# Reading a nanobody interface with the ribonuclease P protein

How does a binder grip a surface whose polar groups are already well served by water? On the ribonuclease P protein component from Flavobacteriaceae, the site in question mixes hydroxyls, amides, acids and exposed backbone with a few nonpolar side chains. Each polar group that a binder buries gives up water and needs a new partner. All structures and binding outcomes discussed here are computational predictions, and none comes from an assay.

The target sequence is: MNYRFPKEEKLKSKKCVELLFSEGAAVTKFPLRLVFIATDLPKNVPVQAGVSVAKRRFKKAVTRNHIKRLMREAYRLHKNEVFNRISTSYAFMFLYIGKQEPTFEEIDASMTRLLEKFIEKIDATNTLEN

The starting nanobody is: QVQLVESGGGSVQAGGSLRLSCAASGVTSKIRNMGWFRQAPGKQREFVAAINLSSGSAYYADSVKGRFTITRDNAKNTMYLQMDSLKPEDTAVYYCNANIFRSPVEVDQYWGQGTQVTVSS

Predicted starting complex, target first:
């Protein structure tokens, strides 16, 4: 299993990010939310993912960057559970929606359940289109 | 309204090769991507390989990189999986899959009935 989070798996397209927030679906497991779309990606990867922490909630850049680092760490450890289950490519944006600076343990537990919720949601869509 | 029929499965010795085919029929012009999954007895279905039909971009599970190659013949609406250097752990039922995007959030998935691949040591 590959636990790296290489550059080709990082979401950078402004067009994709705009589409995520205008057309995307979401799943939530506090303190995380995942917004996602099914889309073609510019690289040979199943997912491009980004992380976001609102400046409105956390004024210090060092705090936002710490939270983002925790989110990326948790994602890279769990992403293969998604990669193994999807048949098409997705753009992901993980949002931190908590009010306080989290521990890694809190992020990791939420990420695990959040990705399970993502799979449950897309599996429900497949069932409807049989 | 897409039908997928797999073929090319069979038995082979470790180190051997097989080529799987997946023929698509029906509303094939809307298919965005196709791929292969496999399921061994007592295990969850797992991803093997996928190809984007407009770009030709392919990606693979780590366990098959360098050994398997996915391609498509657009004229025949057929996708292929060339499986080289086969190992006993590649033994599984292989399922063809195709996806149509109805929207950025609704993906219609279609599946074949599966073809058995058995790799003997």
């Amino acid at each position: 299993m590959n636990y790296r989070f290489p550059k080709e798996e990082k979401l950078k397209s402004k067009k994709c990010v705009e589409l995520l927030f205008s057309e995307g679906a979401a799943v939530t497991k506090f303190p995380l939310r995942l917004v996602f779309i099914a889309t073609d990606l510019p690289k040979n990867v199943p997912v491009q993912a980004g992380v976001s922490v609102a400046k409105r909630r956390f004024k210090k850049a060092v705090t936002r960057n710490h939270i983002k680092r925790l989110m990326r760490e948790a994602y890279r450890l769990h992403k293969n559970e998604v990669f193994n289950r999807i048949s098409t490519s997705y753009a992901f944006m993980f949002l931190y929606i908590g009010k306080q600076e989290p521990t890694f343990e809190e992020i990791d537990a939420s990420m695990t359940r959040l990705l399970e919720k993502f799979i449950e949601k897309i599996d429900a869509t497949n069932t409807l289109e049989n | 309204q897409v039908q997928l029929v797999e073929s090319g499965g069979g038995s082979v010795q470790a180190g051997g090769s097989l080529r799987l085919s997946c023929a698509a029929s029906g509303v094939t012009s809307k298919i965005r991507n196709m791929g292969w999954f496999r399921q061994a007895p007592g295990k969850q279905r797992e991803f093997v390989a996928a190809i984007n039909l407009s770009s030709g971009s392919a990606y693979y599970a780590d366990s098959v990189k360098g050994r398997f190659t996915i391609t498509r013949d657009n004229a025949k609406n057929t996708m292929y999986l060339q499986m080289d250097s086969l190992k006993p752990e590649d033994t599984a039922v292989y399922y063809c899959n195709a996806n149509i995007f109805r929207s950025p959030v609704e993906v219609d998935q279609y599946w074949g009935q599966g073809t058995q691949v058995t790799v003997s040591s």

Residues are numbered sequentially along each chain, without an antibody numbering scheme. Every mutation is in the binder, and each variant is compared with the parent sequence, the best design up to that point.

## The target loop at Ser87 and Thr88, and its surroundings

What are R32H, S57R and N97K together likely to do to binding? Likely diminish it greatly, as no reliable bound arrangement emerges. In the parent sequence, Arg32 forms a salt bridge with target Asp40, Ser57 hydrogen-bonds to target Asn44, and Asn97 to target Ser87. A mostly neutral histidine would give up the charge pair, while arginine and lysine may be too long for the other two bonds. Any of these could be responsible.

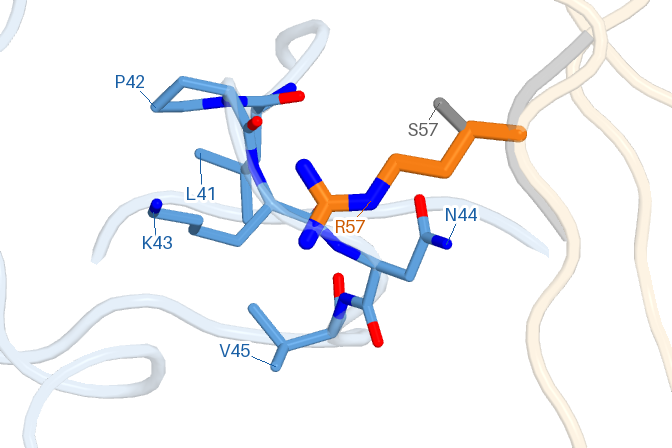
S57R is laid onto the parent pose near target Lys43 and Asn44, with the old side chain gray, the new one orange and target residues blue. Only one of the repeated predictions is pictured each time, with dashes for its possible hydrogen bonds; only those that persist from model to model count as bonds in the text.

Does combining N33Y, N52T, N97Y and P104E raise, lower or preserve binding? It lowers predicted binding sharply, leaving no trustworthy pose. The three binder asparagines originally hydrogen-bond to target Thr88, Asp40 and Ser87, respectively, and Pro104 rests against target Glu23 and Ile37. Two tyrosines may crowd the loop, and the new glutamate could repel target Glu23.

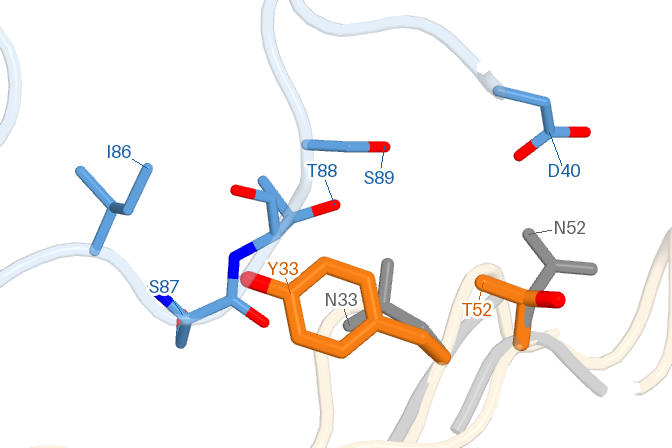
N33Y and N52T are overlaid on the parent pose beside target Asp40, Ser87 and Thr88.

Is it true, as a colleague suspects, that a variant with R32L, N97A, R102P and V105Y binds more poorly? Yes, far more poorly by prediction, and its placement is uncertain. Leucine and alanine cannot keep the side-chain bonds to target Asp40 and Ser87. Tyrosine may overfill the space Val105 occupies against target Gly24 and Ala25. Binder Arg102 has no steady partner here, though proline could reshape its loop, CDR3.

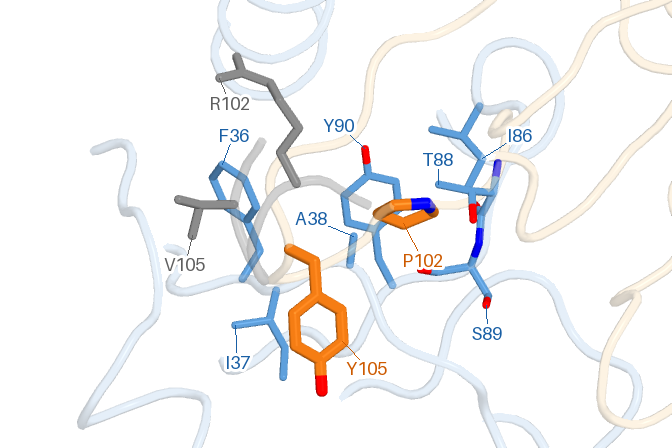
V105Y and R102P are laid onto the parent pose, with target Phe36, Ile37, Ala38 and Tyr90 drawn.

What should we expect from Y59F, N97T, F101G and P104R? A large predicted loss, again without a dependable complex. Phenylalanine could plausibly keep Tyr59's packing against target Val45 and Pro46, but glycine removes the Phe101 ring that covers target Ala38, Thr39 and Thr88. The binder's contacts from Asn97 and Pro104 are also at risk. Every variant so far replaces Asn97, which suggests that it matters without isolating its effect.

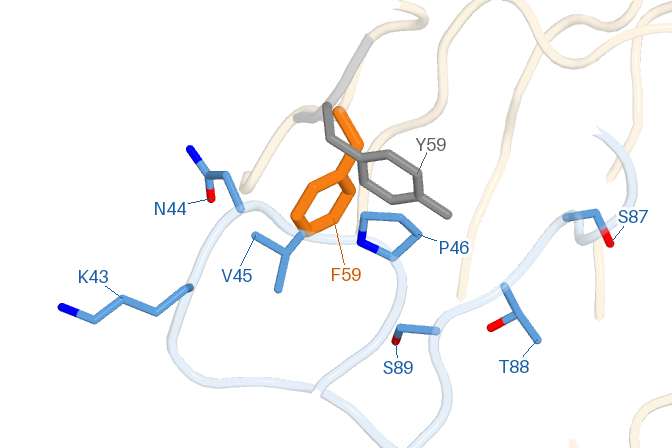
Y59F is superimposed on the parent pose near target Asn44, Val45 and Pro46.

## CDR3 along the target's strand and terminal helix

Does F101W strengthen binding, weaken it or leave it alone? It strengthens predicted binding and enters the parent sequence. Like phenylalanine, tryptophan lies against target Ala38 and Thr39, but it also reaches Asp40 and hydrogen-bonds to Thr88, where the old ring only packed. A broader ring with an NH donor seems well suited to this partly polar patch. Elsewhere, binder Phe47 gains contact with target Ser87, and the backbone of binder Val107 bonds to target Thr125.

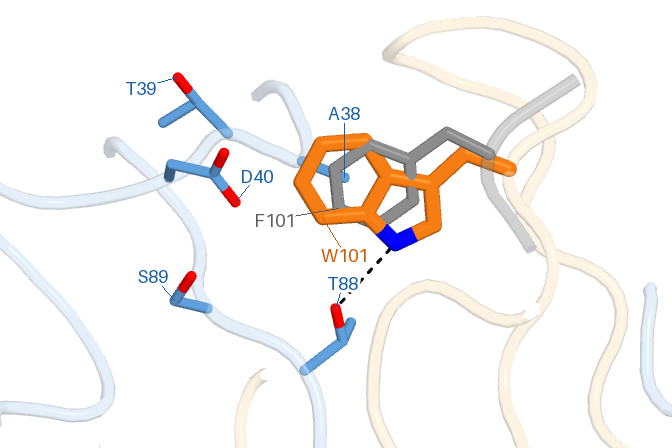
F101W is shown with target Ala38, Thr39, Asp40 and Thr88.

Would you agree with a colleague who expects D108V to weaken binding? The prediction is for comparable binding, so the parent sequence stays. Binder Asp108 only grazes target Thr125, whereas valine rests against target Glu129. This peripheral contact apparently adds little.

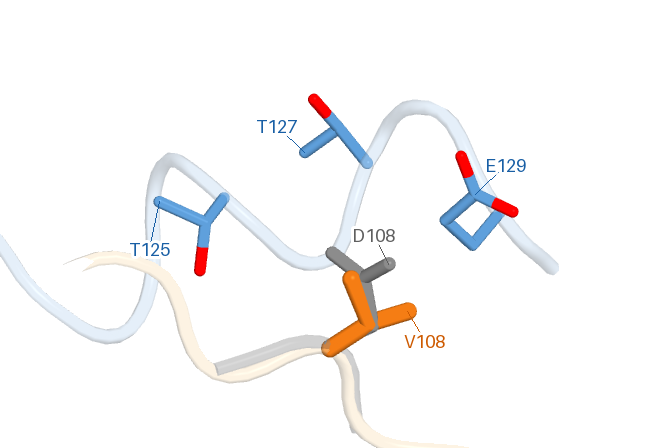
D108V is shown near target Thr125, Thr127 and Glu129.

## CDR1 and CDR3 opposite target Thr88

How are N33S, S57N and D108I likely to affect binding? They likely enhance it, and all three are carried forward. Ser33 keeps asparagine's hydrogen bond and packing with target Thr88 and adds a bond to the target's Ser87 backbone, as does binder Asn99. Asn57 trades serine's hydrogen bond to target Asn44 for packing, and Ile108 merely brushes target Thr125 and Leu128. The shorter residue at 33 may let the target loop settle closer, although the credit cannot be divided.

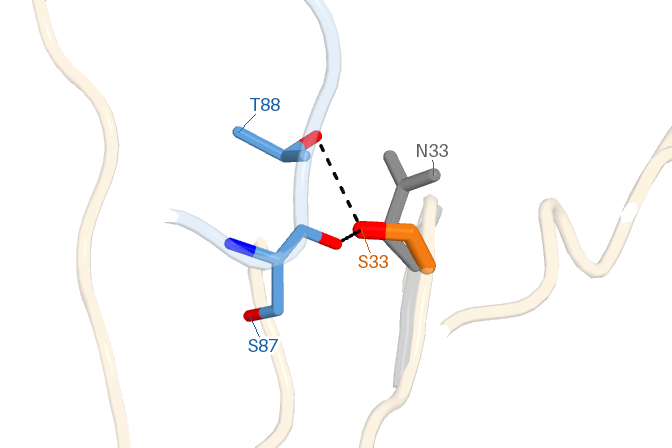
N33S is shown beside target Ser87 and Thr88.

Will S33R raise, lower or maintain affinity? It lowers computed affinity greatly. Arginine still touches target Thr88 but loses both of serine's hydrogen bonds. Binder Phe47, Ala50 and Asn97 all lose contacts with target Ser87, and new contacts from binder Val107 and Gln109 do not compensate. The long side chain probably wedges the target loop away from its partners.

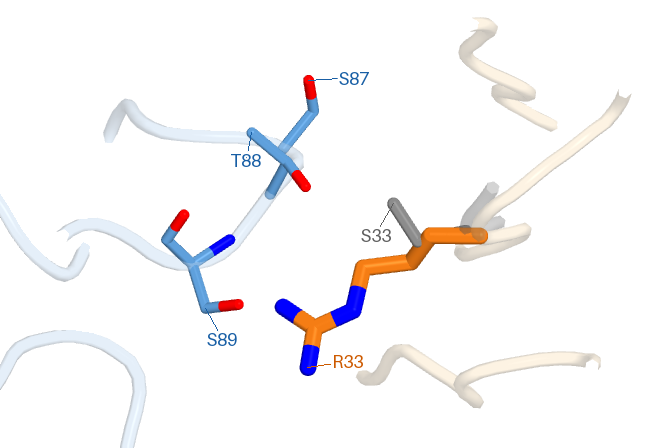
S33R is shown with target Ser87, Thr88 and Ser89.

Suppose someone claims that N99S, V105N, I108F and Y110V reduce binding: does the claim hold? Yes, predicted binding is weaker. Ser99 keeps a hydrogen bond to target Ser87 but loses the one Asn99 makes to that residue's backbone. Asn105 bonds to the backbone of target Glu23 while giving up contact with Gly24. Phe108 lies against target Thr125 and Glu129, and binder position 110 has no steady partner either way. Binder Asn57 and Tyr59 even gain bonds to the target backbone, so the contacts do not clearly explain the decline.

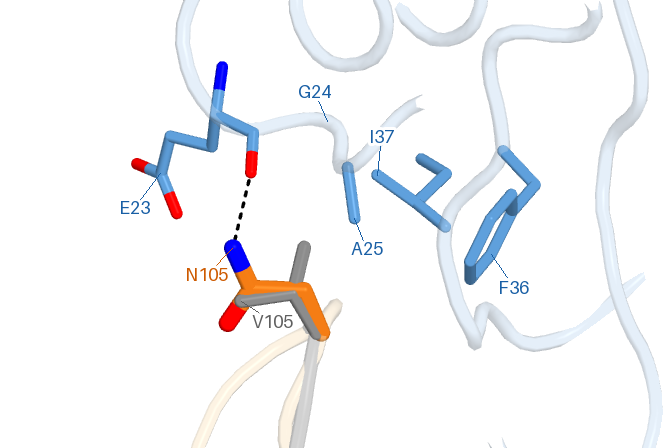
V105N is shown against target Glu23, Gly24 and Ala25.

What is the likely effect of G35T, N99Y and I108N? A steep fall in predicted binding, with no convincing pose. In the parent sequence, Gly35 just meets target Ser87, Asn99 hydrogen-bonds to it, and Ile108 only skims the target's terminal helix. Added bulk at binder positions 35 and 99 may leave the target loop too little room.

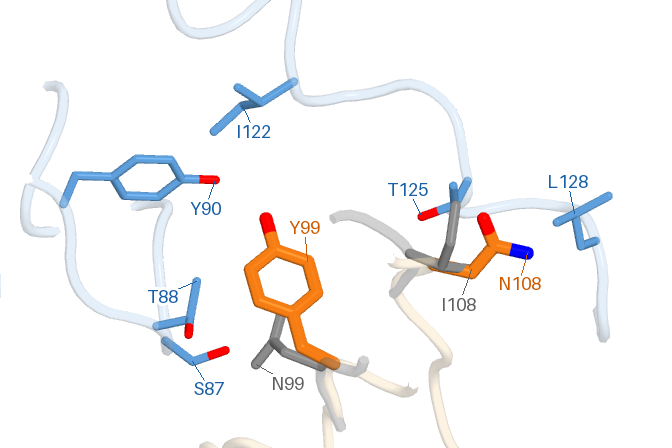
N99Y and I108N are laid onto the parent pose near target Ser87, Thr88, Thr125 and Leu128.

## CDR2 and the target loop from Asp40 to Pro46

Do A58T, Y59I, P104G and V105T raise, lower or preserve binding? They raise it in the prediction, and all four join the parent sequence. Ile59 keeps tyrosine's packing against target Val45 and Pro46 and adds Asn44, so a branched aliphatic group may fit this loop better. Thr58, like alanine, hardly reaches target Asn44. Gly104 loses proline's contact with target Ile37 but retains the backbone bond to Ala38, while Thr105 covers target Gly24 and Ala25 as valine does. New hydrogen bonds link binder Asn57 to the target's Leu41 backbone, and the binder's Gln109 backbone to target Asn126. No single mutation can claim the gain.

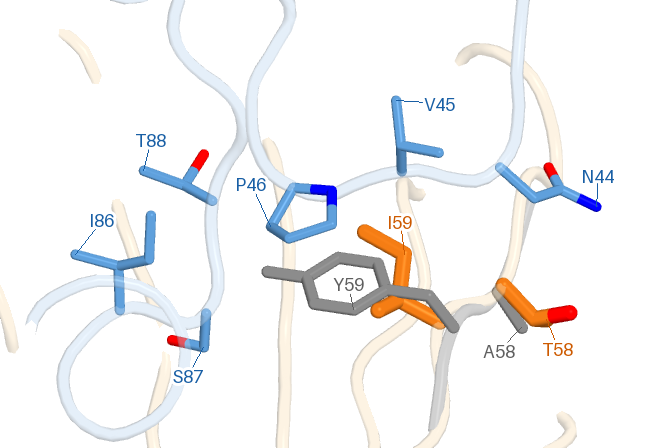
Y59I and A58T are shown with target Asn44, Val45 and Pro46.

Is a colleague justified in thinking that A50L, T105V and I108L give a weaker binder? Yes, modelled binding drops. Val105 and Leu108 keep their predecessors' contacts, while Leu50 extends beyond target Ser87 to Thr88. Binder Asn52 and Ser55 gain contacts, but Arg32 loses its salt bridge, Ser33 its bond to the target's Ser87 backbone, and Phe37 its packing against target Ile86. The larger residue at 50 may be nudging the interface out of register.

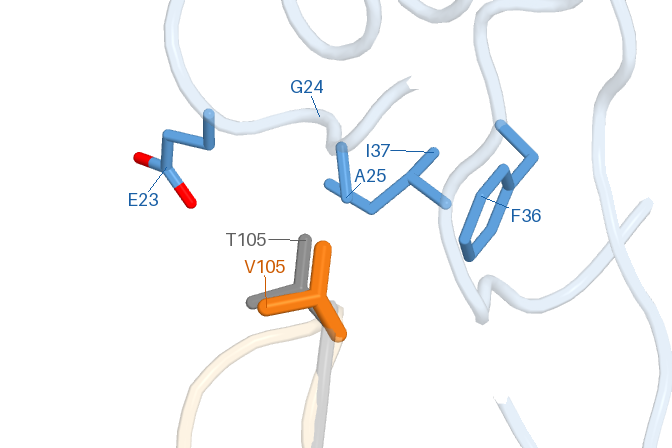
T105V is shown beside target Gly24, Ala25 and Ile37.

What are S33L, S54G, N57H and V107H likely to do? Likely diminish binding severely, since no reliable complex is predicted. Leucine lacks the hydroxyl that Ser33 offers to target Ser87 and Thr88, and histidine may not reproduce Asn57's bond to target Leu41. Binder Ser54 and Val107 touch the target only lightly, though changing them could also contribute.

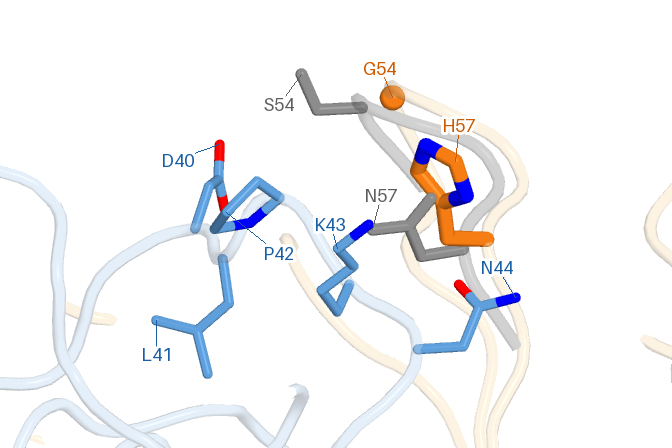
N57H and S54G are overlaid on the parent pose near target Asp40, Leu41 and Asn44.

## The rim and the centre of the site

Does binding rise, fall or hold with E106G? It is predicted to fall a long way. Binder Glu106 sits near target Glu129, so removing its charge might seem helpful, but it also leans on target Thr125. Glycine makes no steady contact, and the pose shifts: binder Arg32 finds new partners, while Phe47 loses its backbone bond to target Asn84, and Asn57 leaves target Leu41 and Asn44. Lost packing or a more flexible CDR3 could be the cause.

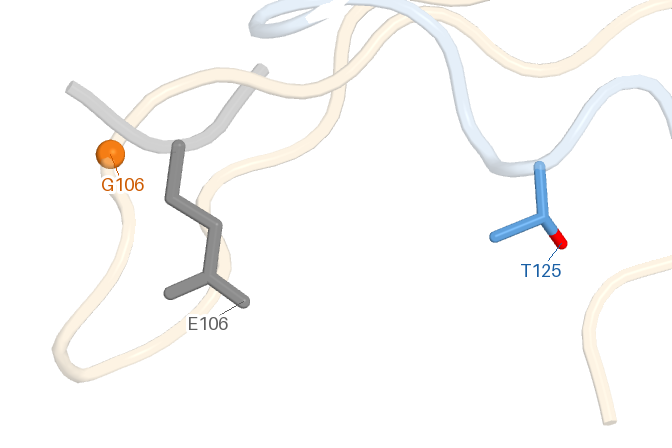
E106G is shown beside target Thr125.

Is it true, as a colleague supposes, that S33A, N97H, G104L and T105L impair binding? Yes, heavily by prediction, with no dependable pose. The first two mutations replace hydrogen-bond partners of target Ser87. The leucines add bulk where the binder runs close to target Ala38, Gly24 and Ala25. Either region could account for the loss.

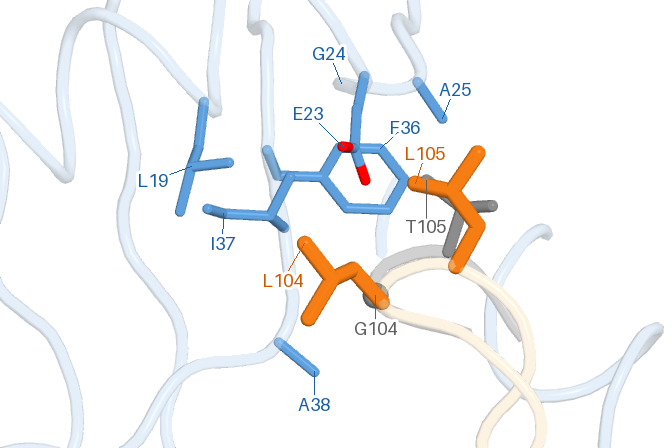
T105L and G104L are shown with target Gly24, Ala25, Ile37 and Ala38.

What would R32S, G35R, A50P and R102Q do to affinity? Computed affinity falls greatly, and the binder cannot be placed with confidence. In the current parent sequence, Arg32 and Arg102 form salt bridges with target Asp40 and Glu129, which neutral replacements cannot keep. Binder Gly35 and Ala50 both border target Ser87, where arginine may crowd the loop and proline may distort the binder's strand.

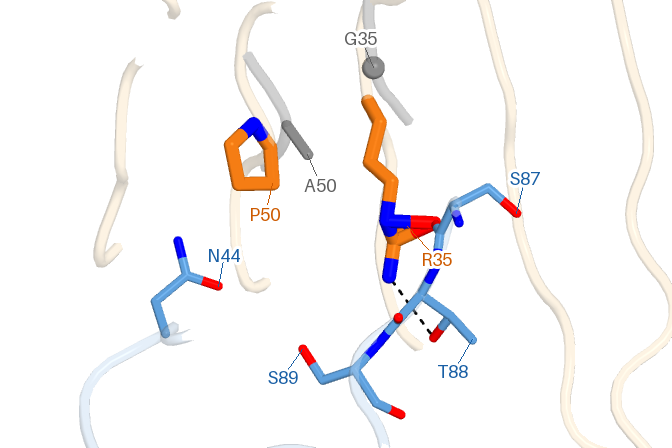
G35R and A50P are shown near target Ser87, Thr88 and Ser89.

Does S33T raise, lower or preserve binding? It roughly preserves predicted binding, and serine stays in the parent sequence. Threonine makes the same bonds to target Thr88 and the Ser87 backbone. With the hydroxyl retained, there appears to be room for an extra methyl group.

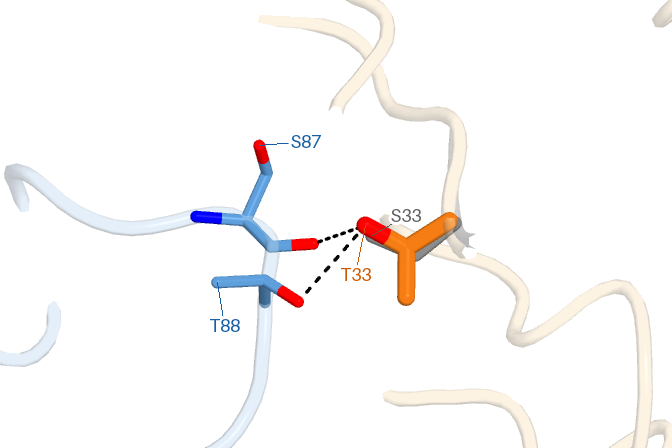
S33T is shown with target Ser87 and Thr88.

Should we believe a colleague who says that I59Y, W101F, E106R and I108E weaken binding? Yes, the predicted loss is large. The pose shifts, leaving Tyr59 against target Lys43 instead of Asn44, Val45 and Pro46, and Phe101 without a steady partner. Arg106 leaves target Thr125 for the backbone of Glu23 and Gly24, and position 108 moves from target Glu129 to Ala124. Binder Phe47 and Asn57 lose the same contacts as with E106G, which suggests a role for Glu106, although undoing two earlier mutations may matter too.

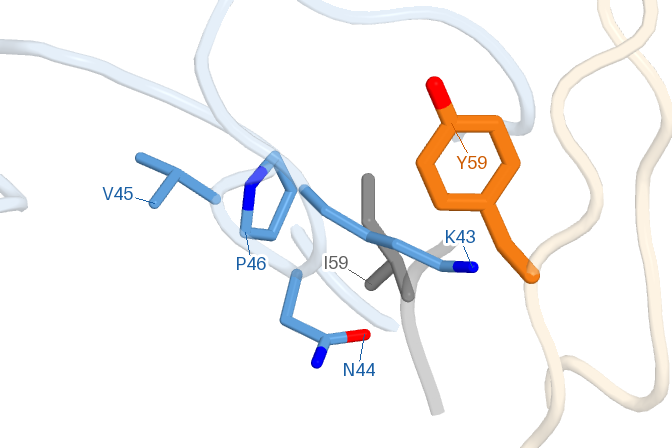
I59Y is shown with target Lys43, Asn44, Val45 and Pro46.

## The whole interface

The best design carries N33S, S57N, A58T, Y59I, F101W, P104G, V105T and D108I. It is predicted to bind far better than the starting nanobody, with a confidently modelled interface.

Its sequence is: QVQLVESGGGSVQAGGSLRLSCAASGVTSKIRSMGWFRQAPGKQREFVAAINLSSGNTIYADSVKGRFTITRDNAKNTMYLQMDSLKPEDTAVYYCNANIWRSGTEVIQYWGQGTQVTVSS

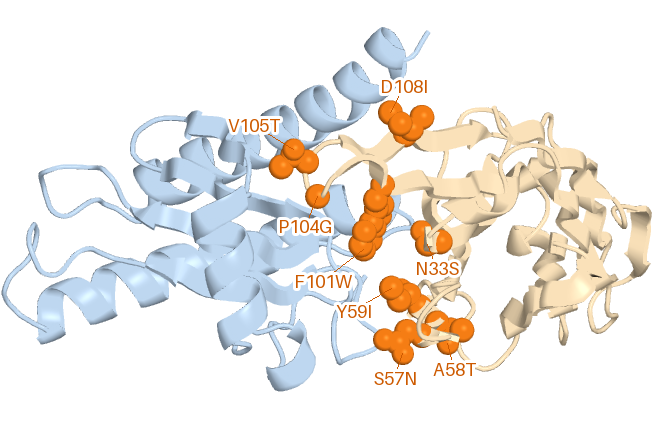
The final complex shows the target in pale blue and the binder in pale orange, with side chains that differ from the start as orange spheres.

What, then, does this target want? Around target Ser87 and Thr88, the predictions favor compact hydrogen-bonding residues: serine or threonine at binder position 33 and, on the evidence of combined mutations, asparagines at 97 and 99, with small neighbours at 35 and 50. Framework Phe37 and Phe47 pack against the same stretch of the target.

Tryptophan at binder position 101 is the one improvement demonstrated by a single mutation, pairing a broad ring with a hydrogen bond. The favored design also sets Asn57 and Ile59 along the target loop around Asn44, small residues at 104 and 105 beside target Ala38 and Ala25, and Arg32 and Arg102 against target Asp40 and Glu129. Binder position 108 seems more forgiving.

The predictions argue against crowding target Ser87, giving up the salt bridges, or replacing binder Glu106 with glycine merely because a like charge is nearby.